The ParE-like toxin domain-containing protein from bacteria offers a binder a chemically mixed surface. Leucine, valine, proline and aromatic side chains lie among charged groups and the backbone of a strand. A nanobody must cover the nonpolar parts without leaving polar groups buried and unpaired.

Target sequence: MKHLTLPRFWQCYHQLPKEIQALADKNYELLKVDPYHPSLHFKKVGRRKQLQSVRVGDSYRALGVEKSEGIVWFWIGTHGDYDAILAQK

Starting nanobody: EVQLVESGGGLVKPGGSLRLSCAASGFTFEFFLMAWFRQAPGKEREFVSKIRPDGYTKYADSVKGRFTISRDNAKNSLYLQMNSLRAEDTAVYYCARLKEVFNDNPDIWGQGTLVTVSS

Folding the sequences together gives this model.
Amino acid sequence: MKHLTLPRFWQCYHQLPKEIQALADKNYELLKVDPYHPSLHFKKVGRRKQLQSVRVGDSYRALGVEKSEGIVWFWIGTHGDYDAILAQK
Amino acid sequence: EVQLVESGGGLVKPGGSLRLSCAASGFTFEFFLMAWFRQAPGKEREFVSKIRPDGYTKYADSVKGRFTISRDNAKNSLYLQMNSLRAEDTAVYYCARLKEVFNDNPDIWGQGTLVTVSS
């Protein structure tokens, strides 16, 4: 499974605290080698389960959509903003 | 058909400049990190530079400050501006699509364009 990004993902990423950016990088490396690692909480989410989700520390989440090319990560942000996005999806 | 096509190579004197282009087709260009690699005669291909979908760049130490990678997502195009060229920059230069985020392993290569730096 490939992991790809939209430019918007990086715009969101750069607004994060530097500590959270480093943790996001670490969690991607873990996702590549051990996608079932308990700390990731890598799962399908959303009302129709069309999205993929990964935990980034206690207070942050990343979202991706599955495409023919792979999972395209389009957003990363706070848990509160994540809940708001999922309520609309 | 996924395809990468390089152009702009040629013969240049030391201290000169060249601009390489790479036209991409058959895939969603803006999803992928793109890179330049090069291969001198008798050596393995080596990393030159990469660029993330949002424009963030990294360079091999040997070219930092002399080469500039860029991309135009609207035109599905990748570029390498090479300044202050040296004899050791002589190589075939390859456009590459990187397999995924945080993975410098290419999964698609162009055919290459020859750059020769010689007096």

Numbering runs sequentially along each chain, without an antibody scheme. All structures and binding outcomes here are predicted, and none is measured. Each variant is made from the incumbent, the best design so far, and every edit is in the binder.

What does methionine in place of Phe31 do to binding? This CDR1 ring rests against target Leu4, Leu6, Glu69 and Val72.

Result: It impairs predicted binding, and phenylalanine stays. No reliable bound arrangement emerges; a flexible chain may cover this patch less well than a flat ring.

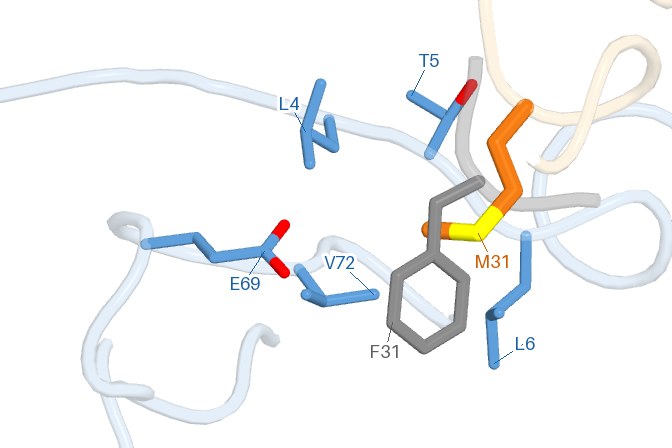
Methionine (orange) in place of Phe31 (gray), with target Leu4, Leu6, Glu69 and Val72 (blue). Only one of the repeated predictions is pictured each time, with dashes for its possible hydrogen bonds; some don't hold up in repeat predictions, and the text doesn't count them.

Does tyrosine in place of Phe31, facing those same four target residues, reduce affinity?

Result: No, predicted affinity rises greatly, and this variant becomes the incumbent. Tyrosine touches the same residues, so contacts alone do not explain the gain. Its hydroxyl may suit the patch's polar edge while its ring preserves the packing.

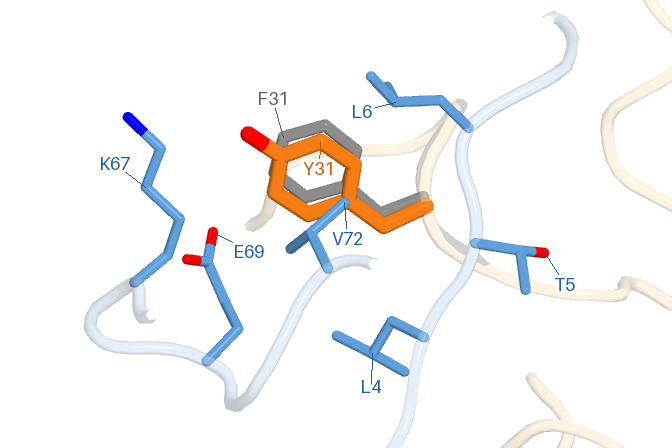
Tyrosine in place of Phe31, with target Leu4, Leu6, Lys67, Glu69 and Val72.

Histidine in place of Glu100: keep or toss? This CDR3 glutamate lies against target Lys2 and hydrogen-bonds to the backbone of target His3.

Result: Either, as modelled binding is about the same; glutamate stays. Histidine retains both contacts and reaches target Lys32, while other contacts shift in CDR1 and CDR3. The hydrogen bond may matter more than the negative charge.

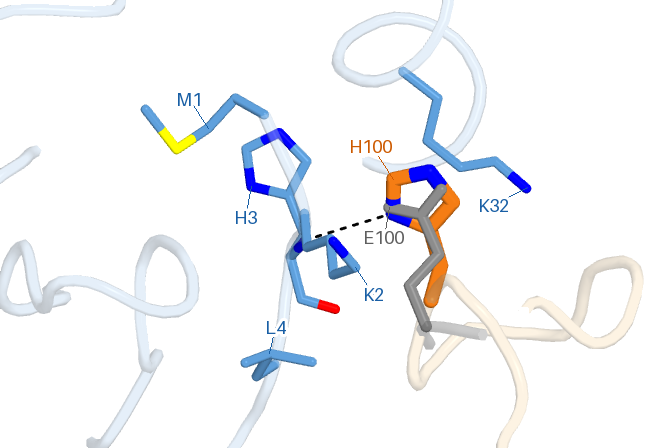
Histidine in place of Glu100, with target Lys2, His3 and Lys32.

How does a variant with serine in place of Tyr31 compare with the incumbent? The tyrosine covers target Leu4, Leu6, Glu69 and Val72.

Result: It is predicted to bind far more weakly, with no dependable placement, so tyrosine remains. A hydroxyl without the ring apparently cannot serve this patch.

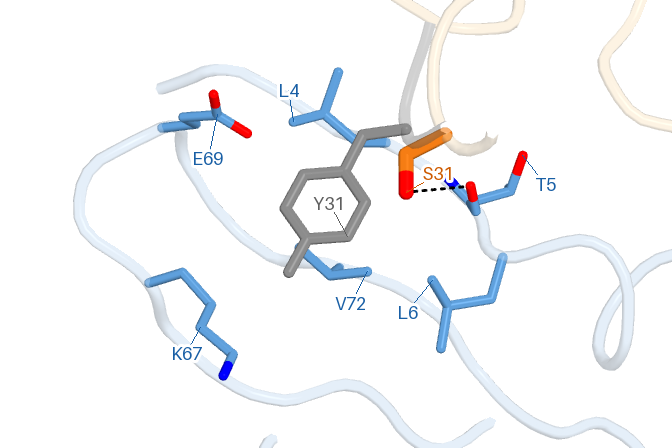
Serine in place of Tyr31, with target Leu4, Leu6, Glu69 and Val72.

What happens with tyrosine in place of Glu30 and methionine in place of Asp54? Glu30 in CDR1 touches target Leu6, while Asp54 in CDR2 meets target Pro7 and Trp10.

Result: Predicted binding suffers badly, and neither edit is kept. The complex is too uncertain to interpret, and either edit could be responsible.

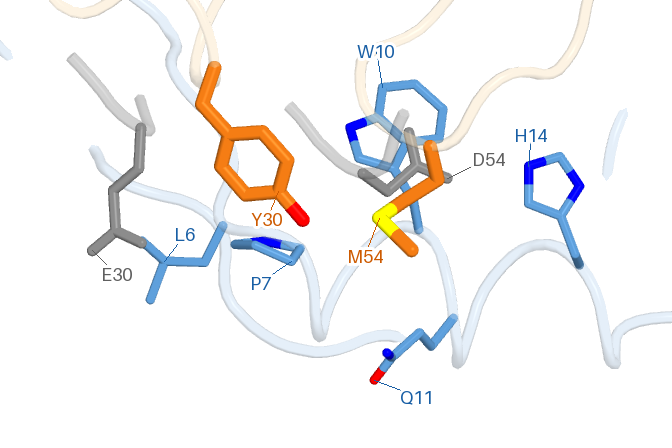
Tyrosine in place of Glu30 and methionine in place of Asp54, with target Leu6, Pro7 and Trp10.

Do leucine in place of Pro53 and aspartate in place of Asn103 reduce affinity? The CDR2 proline sits against target Pro7; the CDR3 asparagine only grazes target Lys32.

Result: Yes, computed affinity falls sharply, and both are dropped. No trustworthy complex forms. Losing proline might reshape CDR2, but the two effects cannot be separated.

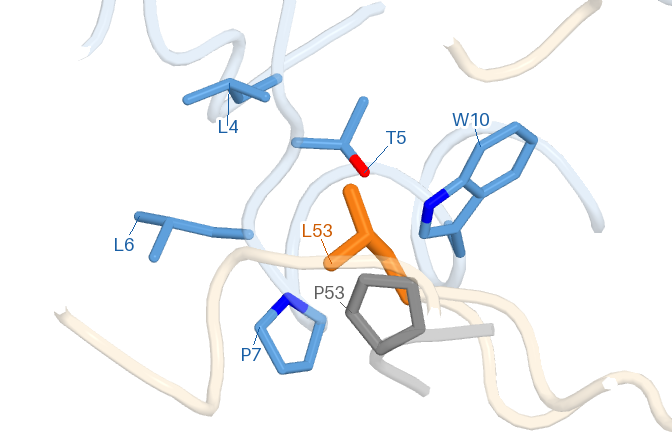
Leucine in place of Pro53, overlaid on the earlier design's pose, with target Leu6, Pro7 and Trp10.

Arginine in place of Thr28, with tryptophan in place of Lys99: keep or toss? The CDR1 threonine hydrogen-bonds to target Glu69, and the CDR3 lysine brushes target Lys2 and Leu4.

Result: Toss; predicted binding is far worse, and the binder's position is uncertain. Either larger side chain might crowd the interface.

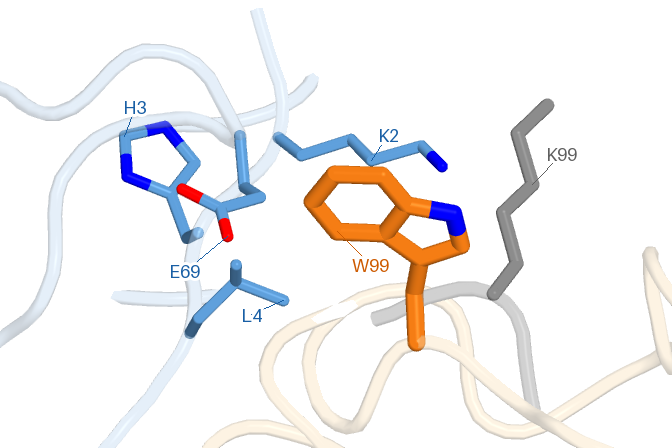
Tryptophan in place of Lys99, overlaid on the earlier design's pose, with target Lys2, Leu4 and Glu69.

How does a variant with isoleucine in place of Asp54, which contacts target Pro7 and Trp10, compare with the incumbent?

Result: It is expected to bind much more weakly and finds no convincing fit, so aspartate stays. Despite its nonpolar neighbours, this position may need a small polar residue to shape the loop, which would also fit the earlier methionine variant.

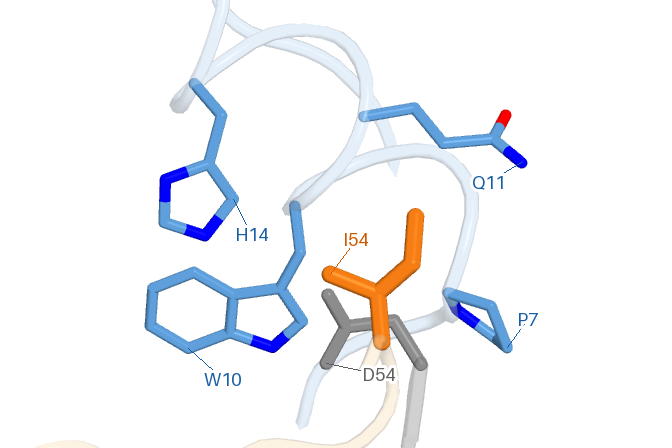
Isoleucine in place of Asp54, with target Pro7, Trp10, Gln11 and His14.

What does isoleucine in place of Glu100 do to binding? The glutamate engages target Lys2 and the His3 backbone.

Result: It severely impairs modelled binding and is rejected. No reliable structure shows why, but isoleucine's side chain cannot make the hydrogen bond that glutamate and histidine share, a plausible cause.

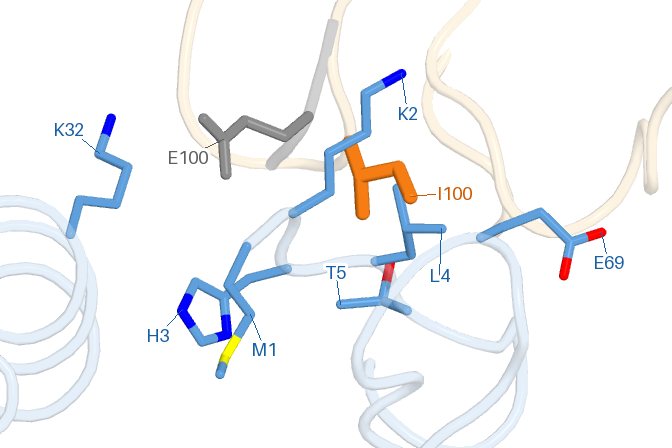
Isoleucine in place of Glu100, overlaid on the earlier design's pose, with target Lys2, His3 and Leu4.

Does threonine in place of Val101 reduce affinity? This CDR3 valine pairs backbone to backbone with target His3 and nestles against His3, Thr5 and Trp10.

Result: No, predicted affinity is about level, and valine stays. Threonine keeps the backbone pairing, adds hydrogen bonds to target Thr5 and the His3 backbone, and touches target Thr5, Trp10 and Tyr28. The new bonds may merely repay the cost of burying a hydroxyl.

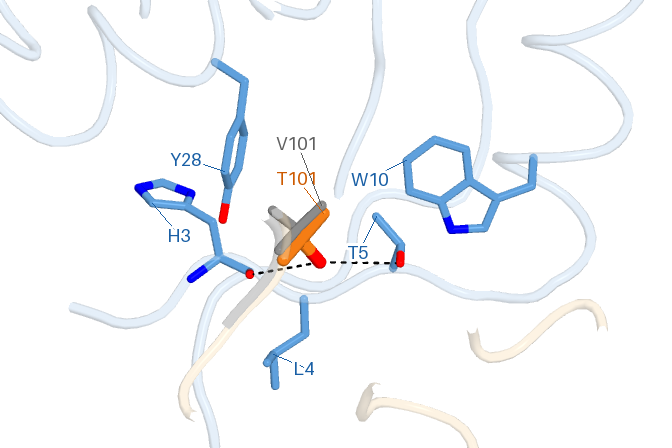
Threonine in place of Val101, with target His3, Thr5, Trp10 and Tyr28.

Valine in place of Arg97: keep or toss? This CDR3 arginine lies near target Lys2, another positive charge.

Result: Toss; computed binding worsens greatly, leaving no credible complex. Removing a repulsion should help, so the contacts do not explain this. Arginine may support CDR3's shape.

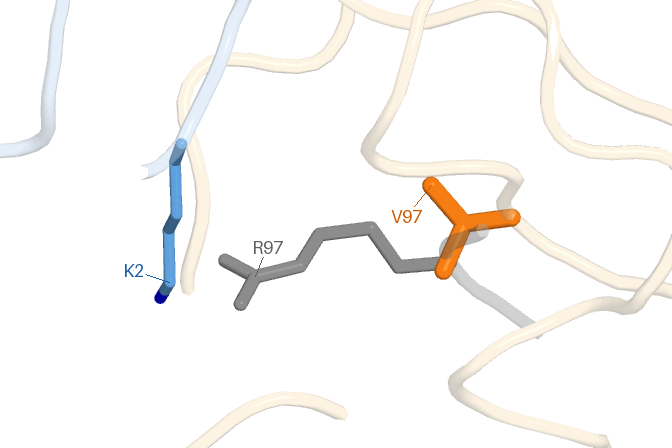
Valine in place of Arg97, with target Lys2.

How does a variant with tyrosine in place of Val101 compare with the incumbent? The valine sits among target His3, Thr5 and Trp10.

Result: It is predicted to bind far more weakly, without a settled position, and is discarded. A space that accepts valine and threonine is probably too tight for a ring.

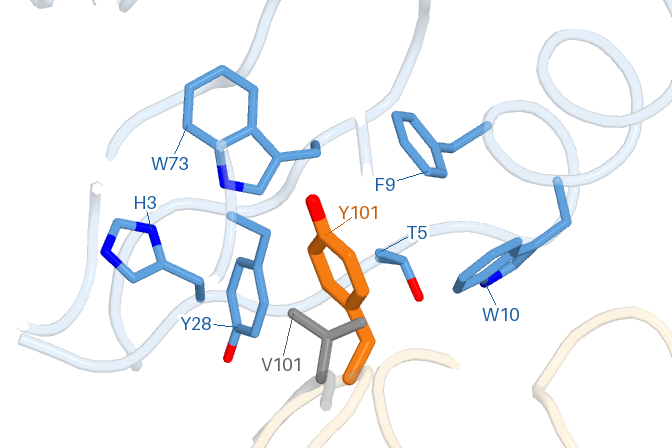
Tyrosine in place of Val101, with target His3, Thr5, Trp10 and Tyr28.

What does glycine in place of Phe102 do to binding? This CDR3 residue leans on target Asp25, Tyr28 and Glu29, and its backbone hydrogen-bonds to target Lys32.

Result: It enhances predicted binding, giving a new incumbent. Glycine only skims target Tyr28 and Lys32. Binder Val101 loses its packing against target His3 but gains target Leu4 and Tyr28, with a backbone hydrogen bond to the latter. Less bulk or more flexibility may let the loop settle better.

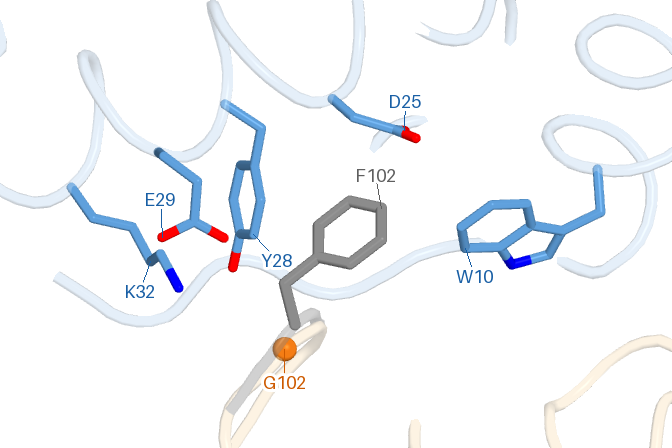
Glycine in place of Phe102, with target Asp25, Tyr28, Glu29 and Lys32.

Do phenylalanine in place of Leu33 in CDR1 and alanine in place of Thr57 in CDR2 reduce affinity? Neither original residue consistently touches the target.

Result: No, modelled affinity rises, and both edits join the incumbent. Phe33 meets target Trp10, while Ala57 makes no lasting contact. Binder Glu30 gains target Pro7, and binder Val101 loses target Thr5. Aromatic packing could explain the gain, but neither edit is tested alone.

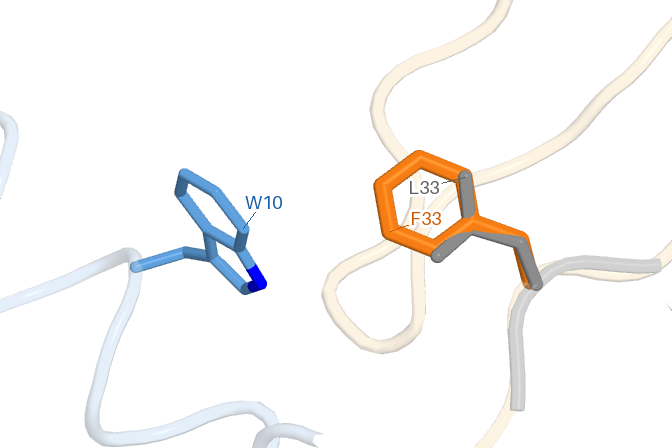
Phenylalanine in place of Leu33, with target Trp10.

Tyrosine in place of Arg52, with isoleucine in place of Glu100: keep or toss? The CDR2 arginine lies along target Trp10 and His14, hydrogen-bonding to the latter; the glutamate engages target Lys2 and His3.

Result: Toss; predicted binding is far worse, with no clear docking. Isoleucine already has this effect alone, so tyrosine's share is unknown.

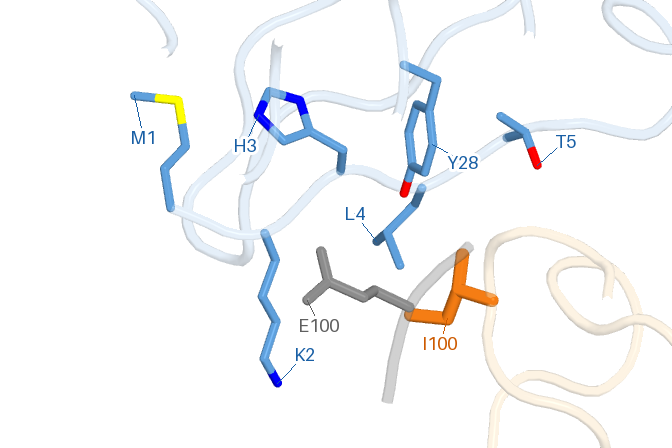
Isoleucine in place of Glu100, with target Lys2, His3 and Tyr28.

How does a variant with histidine in place of both Glu30 and Arg52 compare with the incumbent? The glutamate touches target Leu6 and Pro7, the arginine target Trp10 and His14.

Result: It is expected to bind much more weakly, and the incumbent stands. The geometry is unresolved. Histidine may lack arginine's reach, but either edit could be at fault.

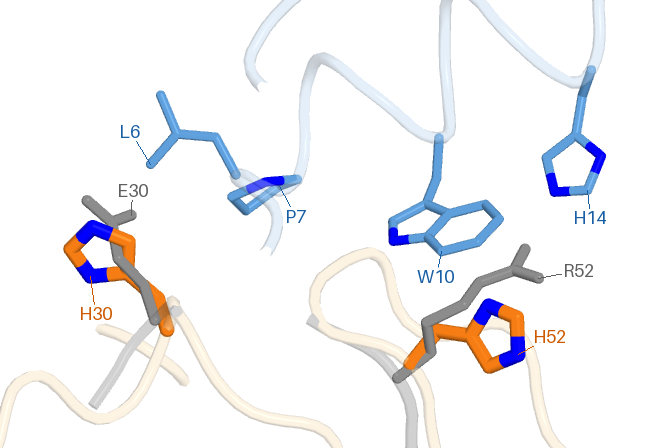
Histidine in place of both Glu30 and Arg52, with target Leu6, Pro7, Trp10 and His14.

The best design overall carries Tyr31, Phe33, Ala57 and Gly102. Its interface is confidently modelled, and its predicted binding is far better than the starting nanobody's.

Final sequence: EVQLVESGGGLVKPGGSLRLSCAASGFTFEYFFMAWFRQAPGKEREFVSKIRPDGYAKYADSVKGRFTISRDNAKNSLYLQMNSLRAEDTAVYYCARLKEVGNDNPDIWGQGTLVTVSS

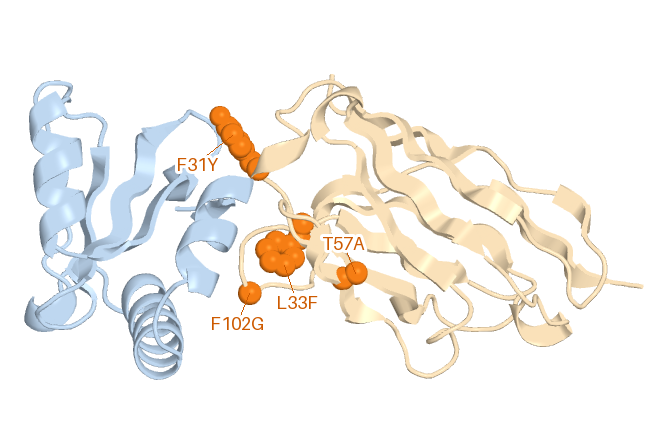
The final complex, with the target pale blue, the binder pale orange and side chains differing from the start as orange spheres.

For this target, the predictions favor an aromatic ring at binder position 31, preferably tyrosine, over target Leu4, Leu6 and Val72. Along the target's His3 strand, they favor a hydrogen-bonding side chain at binder position 100 and a compact branched one at 101, followed by glycine rather than phenylalanine. Around target Pro7, Trp10 and His14, they support retaining binder Arg52, Pro53 and Asp54 and adding Phe33 together with Ala57, although only position 54 is tested alone.

They argue against removing the binder's ring at 31, putting isoleucine at 54 or 100, forcing a ring into 101, or trading Arg97 for valine merely because it lies near a like charge.